Mutations in a nanobody designed against an archaeal anti-sigma factor antagonist

The starting design was a nanobody modelled with its CDR2 and CDR3 loops against a largely helical face of the target, an anti-sigma factor antagonist from Archaea.

Target sequence: MEISQTTINDVPVVSVSGRIDAATSRDLETVLNDLIEQNQSMIVLDLGGVEYVSSVGLRVMLAALKKVKPKKGDLLLVSMQPFVKEVFEITGFTRLFAIFPGQAEALLHAKSH

Starting nanobody sequence: QVQLQESGGGLVQAGGSLRLSCAASGRTDSLDLVGWFRQAPGKEREFVATVHLDFGETVYADFVKGRFTLSRDNAKNMVYLQMNSLKPEDTAVYYCGAAGFALNIKLPSEYDYWGQGTQVTVSS

Predicted complex (target, then binder):
């Protein structure tokens, strides 16, 4: 699993590639928690390179959402592969998370909210 | 150590309404989901509706078709199922289920805690 981070228009963009599983979910959790502790509550998470997400990985994303929502923030998900999107459907997460085709749409959403 | 107690079941004529309640007690701060399932004699426990407690987002089974409304009162640790336009096919024991996390929110096996059930009988 590779994680990269950048900032576009003052919005953190975290890009993940590979597998989000029990062995790798802690690295994602650390990156997201560090951003939230730095008062970054509007975060774009690019899942375009993600081929697999385990239940542990889903719990990391849900926990991050629970932390940013009270701060009037959001965790904006972009570029999901079809299989990963299906996992988000069966968990009910498509009703919880804001999901976009790509970073541009999510960044536009972040500016207007 | 979560306890669930259903109430509000009973006998009602077709077209009528009932409101089911689920009271949660114990260590409820770790729960993500509270939902309703039902079981008719000789059938498997069937998903009705669930709510993500922290977000208030609800998911309904297709057969509900707007007849049931799930709501929550987090201050009282209560979840309610308002059932309108009841049909004889809705006759079942209704169970409240709760989970800290579920991969598939419509599967009963994903829910860790259950109440004892409340009977709903809809007569024609």
């Amino acid at each position: 699993m590779e994680i990269s981070q950048t900032t576009i228009n003052d919005v953190p963009v975290v890009s993940v590639s590979g597998r989000i599983d029990a062995a790798t979910s802690r690295d994602l959790e650390t990156v997201l928690n560090d951003l939230i502790e730095q008062n970054q509550s509007m975060i774009v998470l690019d899942l375009g390179g993600v081929e697999y997400v385990s239940s542990v990985g889903l719990r990391v994303m849900l926990a991050a959402l629970k932390k940013v929502k009270p701060k009037k923030g959001d965790l904006l998900l972009v570029s999901m592969q079809p299989f990963v999107k299906e996992v988000f459907e069966i968990t009910g997460f498509t009703r919880l998370f804001a999901i976009f085709p790509g970073q541009a749409e999510a960044l536009l959403h972040a500016k207007s909210h | 150590q979560v306890q669930l107690q259903e109430s509000g079941g009973g006998l009602v004529q077709a077209g009528g309404s009932l409101r089911l309640s689920c009271a949660a007690s114990g260590r409820t701060d770790s729960l993500d989901l509270v939902g309703w399932f039902r079981q008719a004699p000789g059938k498997e426990r069937e998903f009705v509706a669930t709510v993500h407690l922290d977000f208030g987002e609800t998911v309904y089974a297709d057969f509900v078709k707007g007849r049931f409304t799930l709501s929550r009162d987090n201050a009282k640790n209560m979840v309610y199922l308002q059932m309108n336009s009841l049909k004889p096919e809705d006759t079942a024991v209704y169970y409240c289920g709760a989970a800290g996390f579920a991969l598939n929110i419509k599967l009963p096996s994903e829910y860790d805690y259950w109440g004892q059930g409340t009977q709903v009988t809809v007569s024609s």

Residues are numbered sequentially along each chain, not by an antibody scheme. In CDR2, His52 lay against target Leu96, Asp54 formed a salt bridge with target Lys66, Phe55 sat among target Leu62, Leu65, Lys66 and Leu96, and Glu57 met target Arg95 and Leu96. In CDR3, Phe101 covered target Ser55, Leu58, Arg59 and Phe93, while Leu103 and Ile105 made backbone-to-backbone hydrogen bonds with target Thr91 and Ile90, respectively.

All structures and all effects of mutation were computed, not measured. Each mutant was made from, and compared with, the current lead, which at first was the starting design.

1. H52V replaced the CDR2 histidine that rested against target Leu96. The mutant was predicted to bind far worse and was discarded. It could not be placed reliably on the target. Valine is hydrophobic, but its short, branched side chain probably could not fill the space occupied by a flat ring.

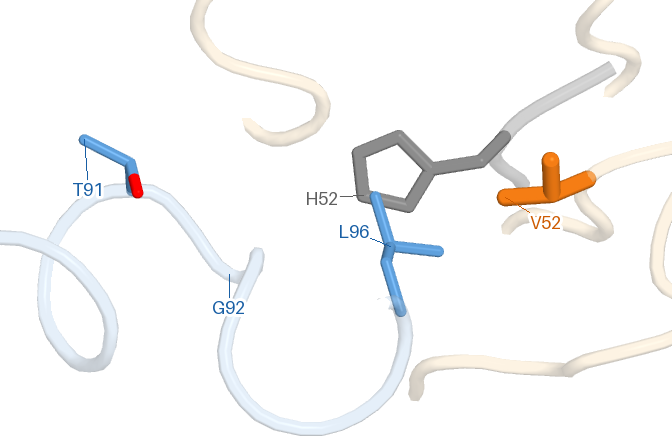
H52V near target Thr91, Gly92 and Leu96, with the old side chain in gray, the new one in orange and target residues in blue. In every panel, a dashed line is a polar contact in that particular model; only those that persist from model to model count as bonds in the text.

2. T58A shortened a CDR2 threonine that only grazed target Arg95. This gave a predicted gain, and the mutant became the current lead. Ala58 touched Arg95 just as lightly, but in this model His52 hydrogen-bonded to the backbone of target Thr91 and Glu57 formed a salt bridge with target Arg95. The benefit may have been indirect, through the way the loop settled.

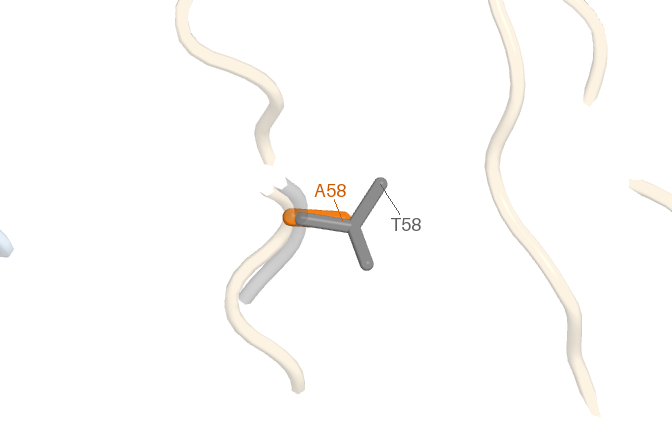
T58A, with no target residue close enough to be drawn.

3. A58Q put a longer, polar side chain in place of the alanine at the edge of target Arg95. The mutant was predicted to bind worse, so Ala58 stayed. Gln58 added no real contact. Elsewhere, Asp32 in CDR1 gained a salt bridge with target Lys66 and Phe55 reached target Lys69, but His52 lost its hydrogen bond, suggesting a small, unfavorable shift of the loops.

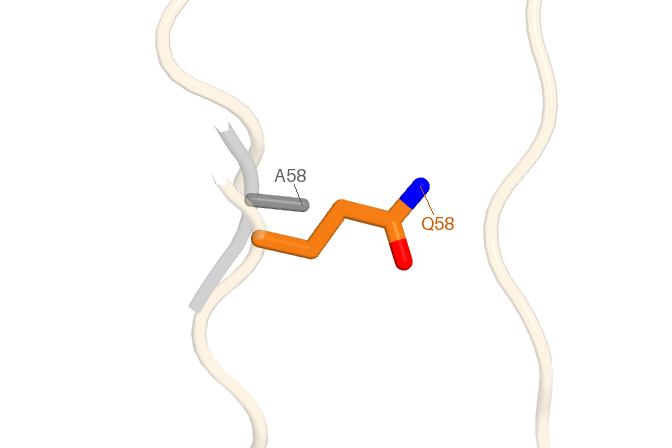
A58Q, with no target residue near enough to appear.

4. A58G removed the side chain altogether from the same position, which had little contact with target Arg95. A large predicted loss followed, and the lead was unchanged. Asp32 again paired with target Lys66, but His52 lost its hydrogen bond, Phe55 left target Leu62 and Glu57 left target Leu96. Glycine's flexibility may have loosened CDR2, whereas alanine restrained the backbone without adding much bulk.

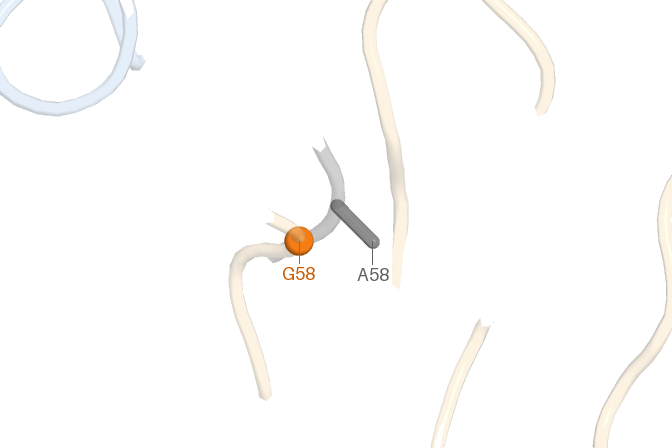
A58G, shown without target residues because none lies close enough.

5. F101L exchanged the CDR3 ring lying against target Ser55, Leu58 and Arg59 for an aliphatic side chain. The mutant was predicted to bind far worse and was set aside. Leu101 touched target Ser55, Arg59 and Phe93 but not Leu58. The hydrogen bonds from His52 and Leu103 to target Thr91 both disappeared, although Leu103 reached target Ser55 and Asp32 paired with target Lys66. A broad aromatic face probably seated CDR3 better than leucine could.

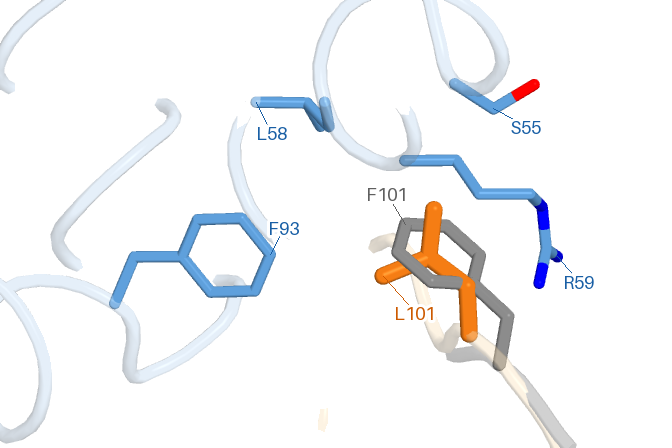
F101L beside target Ser55, Leu58, Arg59 and Phe93.

6. H52F, A58P, L103G and N104A were made together. His52 had bonded to the target Thr91 backbone and touched target Phe93 and Leu96, and Leu103 had made its own backbone bond to Thr91. Ala58 and Asn104 had skimmed target Arg95 and Ile90, respectively. The result was a predicted loss, and the set was dropped. Phe52 lay against target Gly92, Phe93 and Leu96, and Asp32 paired with target Lys66, but both bonds to Thr91 were gone and the other three new residues made only faint contact. No single mutation could be blamed.

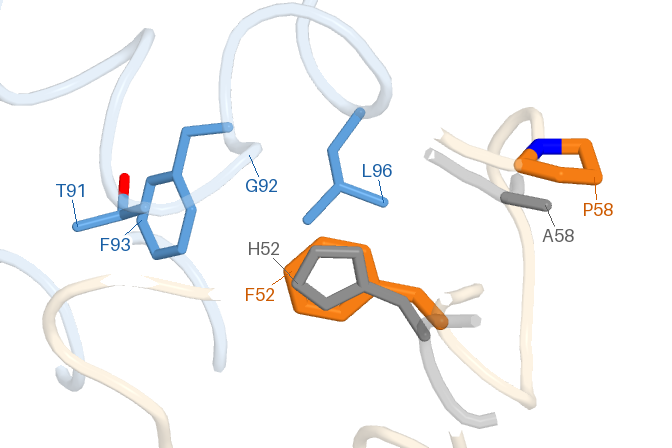
H52F and A58P with target Thr91, Gly92, Phe93 and Leu96.

7. F55K introduced a positive charge where the CDR2 phenylalanine sat among target Leu62, Leu65, Lys66 and Leu96. This mutant was predicted to bind far worse and was not kept. No dependable binding arrangement emerged. Lysine likely covered the three leucines poorly while bringing like charge close to target Lys66.

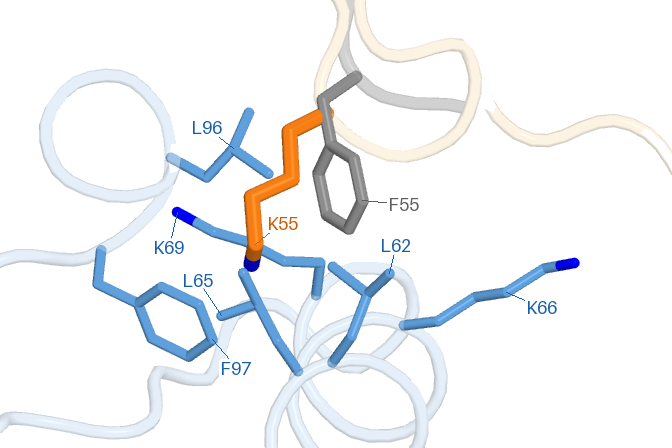
F55K overlaid on the lead's pose, with target Leu62, Leu65, Lys66, Lys69, Leu96 and Phe97.

8. H52F and A58P were next combined with A102V and N104S. His52 had contacted target Thr91, Phe93 and Leu96, while Ala58, Ala102 and Asn104 had brushed target Arg95, Thr91 and Ile90, respectively. The predicted loss was large, and the lead stood. The position of the nanobody became uncertain, leaving no contacts to interpret. Proline or a branched valine may have distorted a loop, but neither was tested alone.

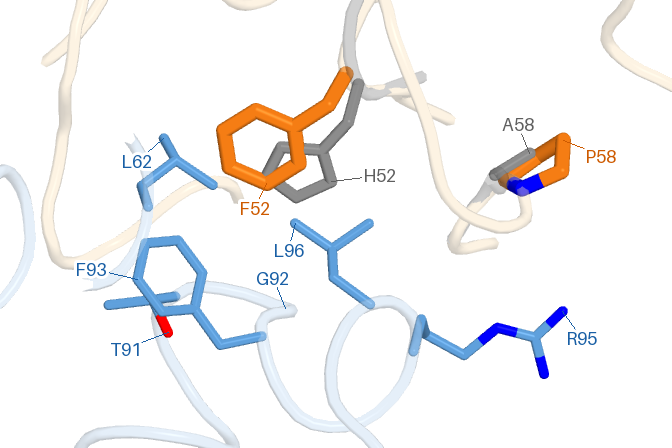
H52F and A58P superimposed on the lead's pose, near target Leu62, Thr91, Phe93, Arg95 and Leu96.

9. F55M, E57Y, F101A and I105K altered both loops. Phe55 and Phe101 had covered their hydrophobic patches, Glu57 had paired with target Arg95, and Ile105 had touched target Thr91 while bonding to the target Ile90 backbone. The combination was predicted to bind far worse and was rejected. It yielded no credible complex, plausibly because two aromatic contacts and a salt bridge were removed at once.

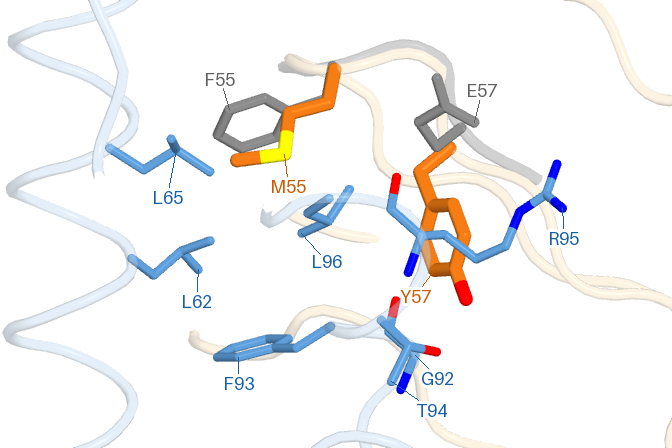
F55M and E57Y laid onto the lead's pose, with target Leu62, Leu65, Phe93, Arg95 and Leu96.

10. L103P placed proline at the CDR3 position whose backbone bonded to target Thr91. A large predicted loss left the current lead in place. Pro103 made only glancing contact with target Ile90 and Thr91, and both its backbone bond and that of His52 to Thr91 were absent. Proline lacks an amide hydrogen and restricts the backbone, so it may have forced the loop into an unsuitable shape.

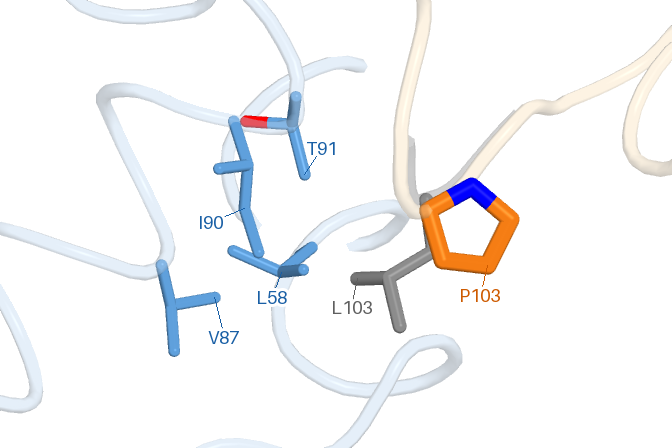
L103P near target Leu58, Val87, Ile90 and Thr91.

11. H52F was made alone, replacing the histidine that bonded to target Thr91 and touched target Phe93 and Leu96. The mutant was predicted to bind better and became the current lead. Phe52 gave up the hydrogen bond but lay against target Gly92, Phe93 and Leu96, and Asp32 paired with target Lys66. A larger, nonpolar ring probably suited this hydrophobic patch, where glycine leaves the backbone exposed. The losses in mutants 6 and 8 therefore likely arose from the accompanying mutations.

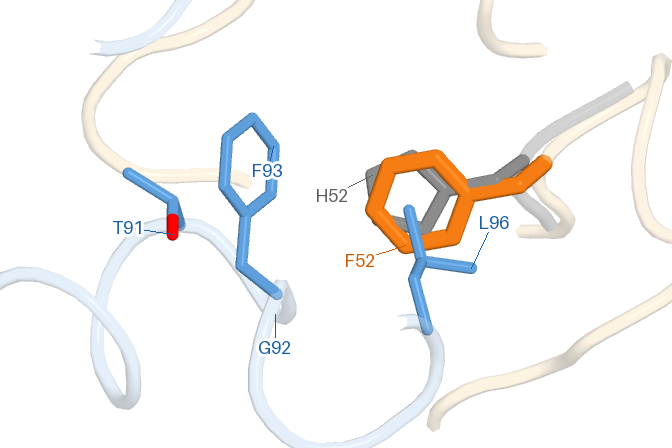
H52F beside target Thr91, Gly92, Phe93 and Leu96.

12. F52L, F55L, A58W and V59Q were all in CDR2. The two phenylalanines had flanked target Leu96, while in this lead the Ala58 backbone had hydrogen-bonded to target Arg95 and Val59 had leaned against it. The mutant showed a large predicted loss and went no further. Its placement was unreliable. Smaller side chains at 52 and 55, or added bulk at 58, could each have contributed.

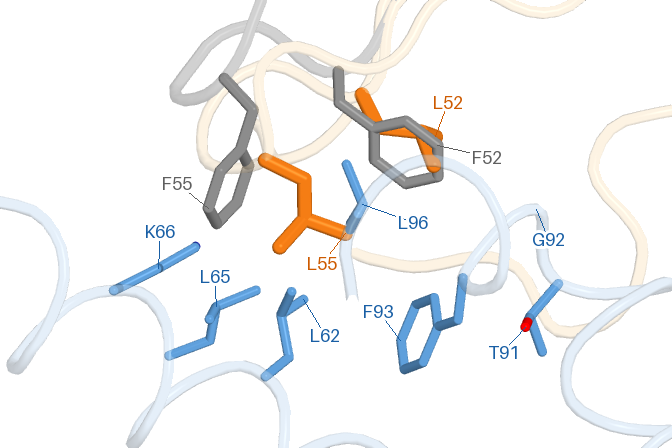
F55L and F52L overlaid on the lead's pose, with target Leu62, Leu65, Lys66, Gly92, Phe93 and Leu96.

13. F101S substituted a small polar residue for the ring covering target Ser55, Leu58, Arg59 and Phe93. It was predicted to bind far worse, and Phe101 was retained. No trustworthy complex was obtained. Together with F101L, this suggested that the site needed the size and flat surface of an aromatic ring.

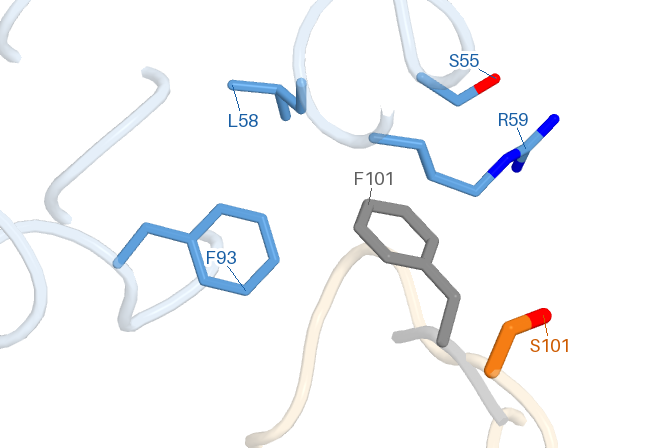
F101S with target Ser55, Leu58, Arg59 and Phe93.

14. D32G in CDR1 was combined with L103E, K106R and E110S in CDR3. Asp32 had paired with target Lys66 and Leu103 had bonded to the target Thr91 backbone, whereas Lys106 and Glu110 had no consistent partner. This produced a predicted gain, and all four were carried into the new lead. Glu103 hydrogen-bonded to target Ser55 and Arg106 to the backbone of target Glu89, while Gly32 and Ser110 made no lasting contact. The new polar bonds may have helped, but no mutation was isolated. Neither the Asp32 salt bridge nor the backbone bond at 103 appeared indispensable.

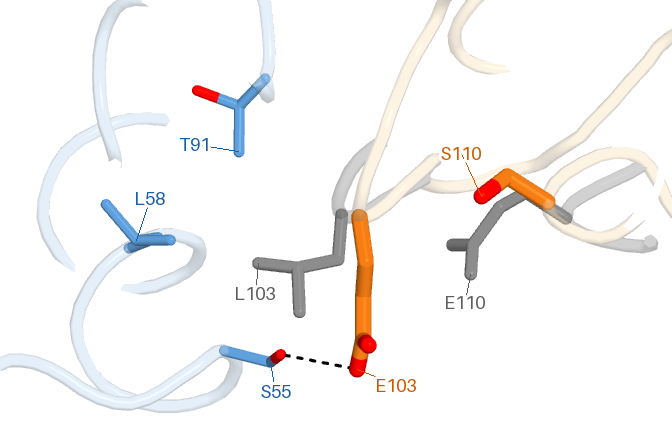
L103E and E110S, with target Ser55, Leu58 and Thr91.

15. F52Q, F55Y, A58S and N104Y each introduced a polar group. Phe52 and Phe55 had covered the hydrophobic surface around target Leu96, the Ala58 backbone had bonded to target Arg95, and Asn104 had rested on target Ile90. The mutant was predicted to bind far worse and was not adopted. It found no well-defined position on the target. Polar groups may have been costly on that nonpolar surface, although the individual effects could not be separated.

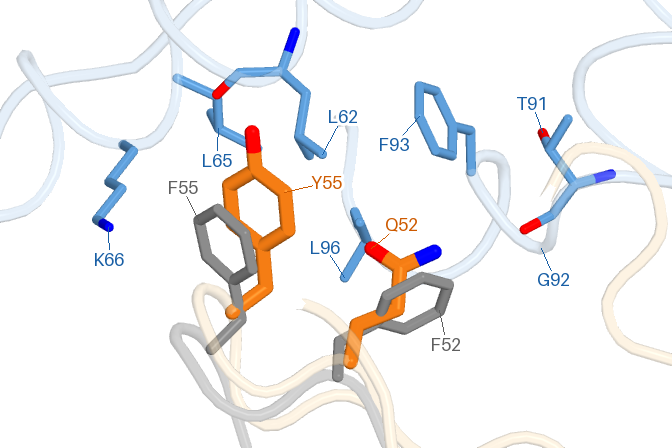
F55Y and F52Q superimposed on the lead's pose, with target Leu62, Leu65, Lys66, Gly92, Phe93 and Leu96.

16. F55W enlarged the ring nestled among target Leu62, Leu65, Lys66 and Leu96. The outcome was a large predicted loss, so the lead was kept. The complex could not be modelled with confidence. Tryptophan was probably too bulky or wrongly shaped, suggesting that the site called for a close fit as well as hydrophobicity.

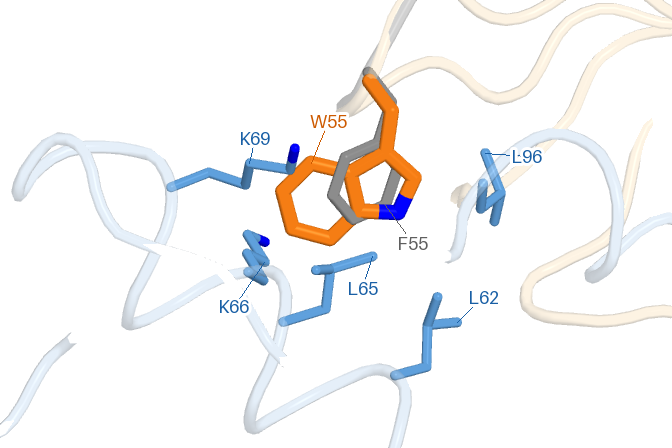
F55W laid onto the lead's pose, with target Leu62, Leu65, Lys66, Lys69 and Leu96.

The best design overall was mutant 14, carrying D32G, H52F, T58A, L103E, K106R and E110S. It was predicted to bind far better than the starting design, and its interface was modelled with confidence.

Final nanobody sequence: QVQLQESGGGLVQAGGSLRLSCAASGRTDSLGLVGWFRQAPGKEREFVATVFLDFGEAVYADFVKGRFTLSRDNAKNMVYLQMNSLKPEDTAVYYCGAAGFAENIRLPSSYDYWGQGTQVTVSS

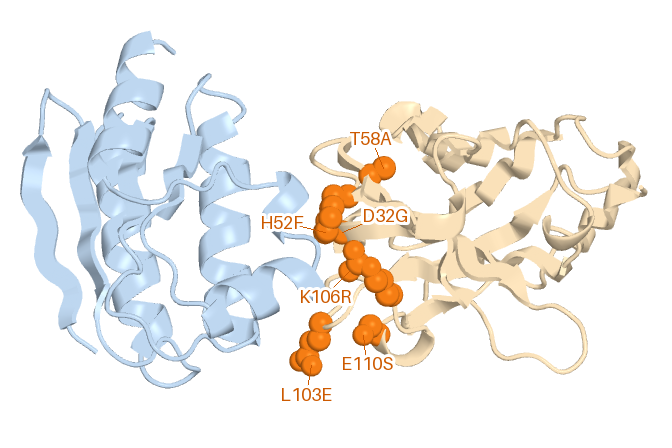
The final complex, with the target in pale blue, the nanobody in pale orange and side chains that differ from the start as orange spheres.

For this target, the predictions favored an interface built on three nanobody phenylalanines: Phe52 against target Gly92, Phe93 and Leu96; Phe55 among target Leu62, Leu65, Lys66 and Leu96; and Phe101 across target Ser55, Leu58, Arg59 and Phe93. Alanine was preferred at nanobody position 58, where the backbone bonded to target Arg95. Around this core, the best design paired acidic Asp54 and Glu57 with target Lys66 and Arg95, and held CDR3 through hydrogen bonds from Glu103, Ile105 and Arg106 to target Ser55, Ile90 and Glu89, though these contacts were not tested singly. The predictions argued against valine at nanobody position 52, lysine or tryptophan at 55, smaller side chains at 101, glycine or glutamine at 58, and proline at 103.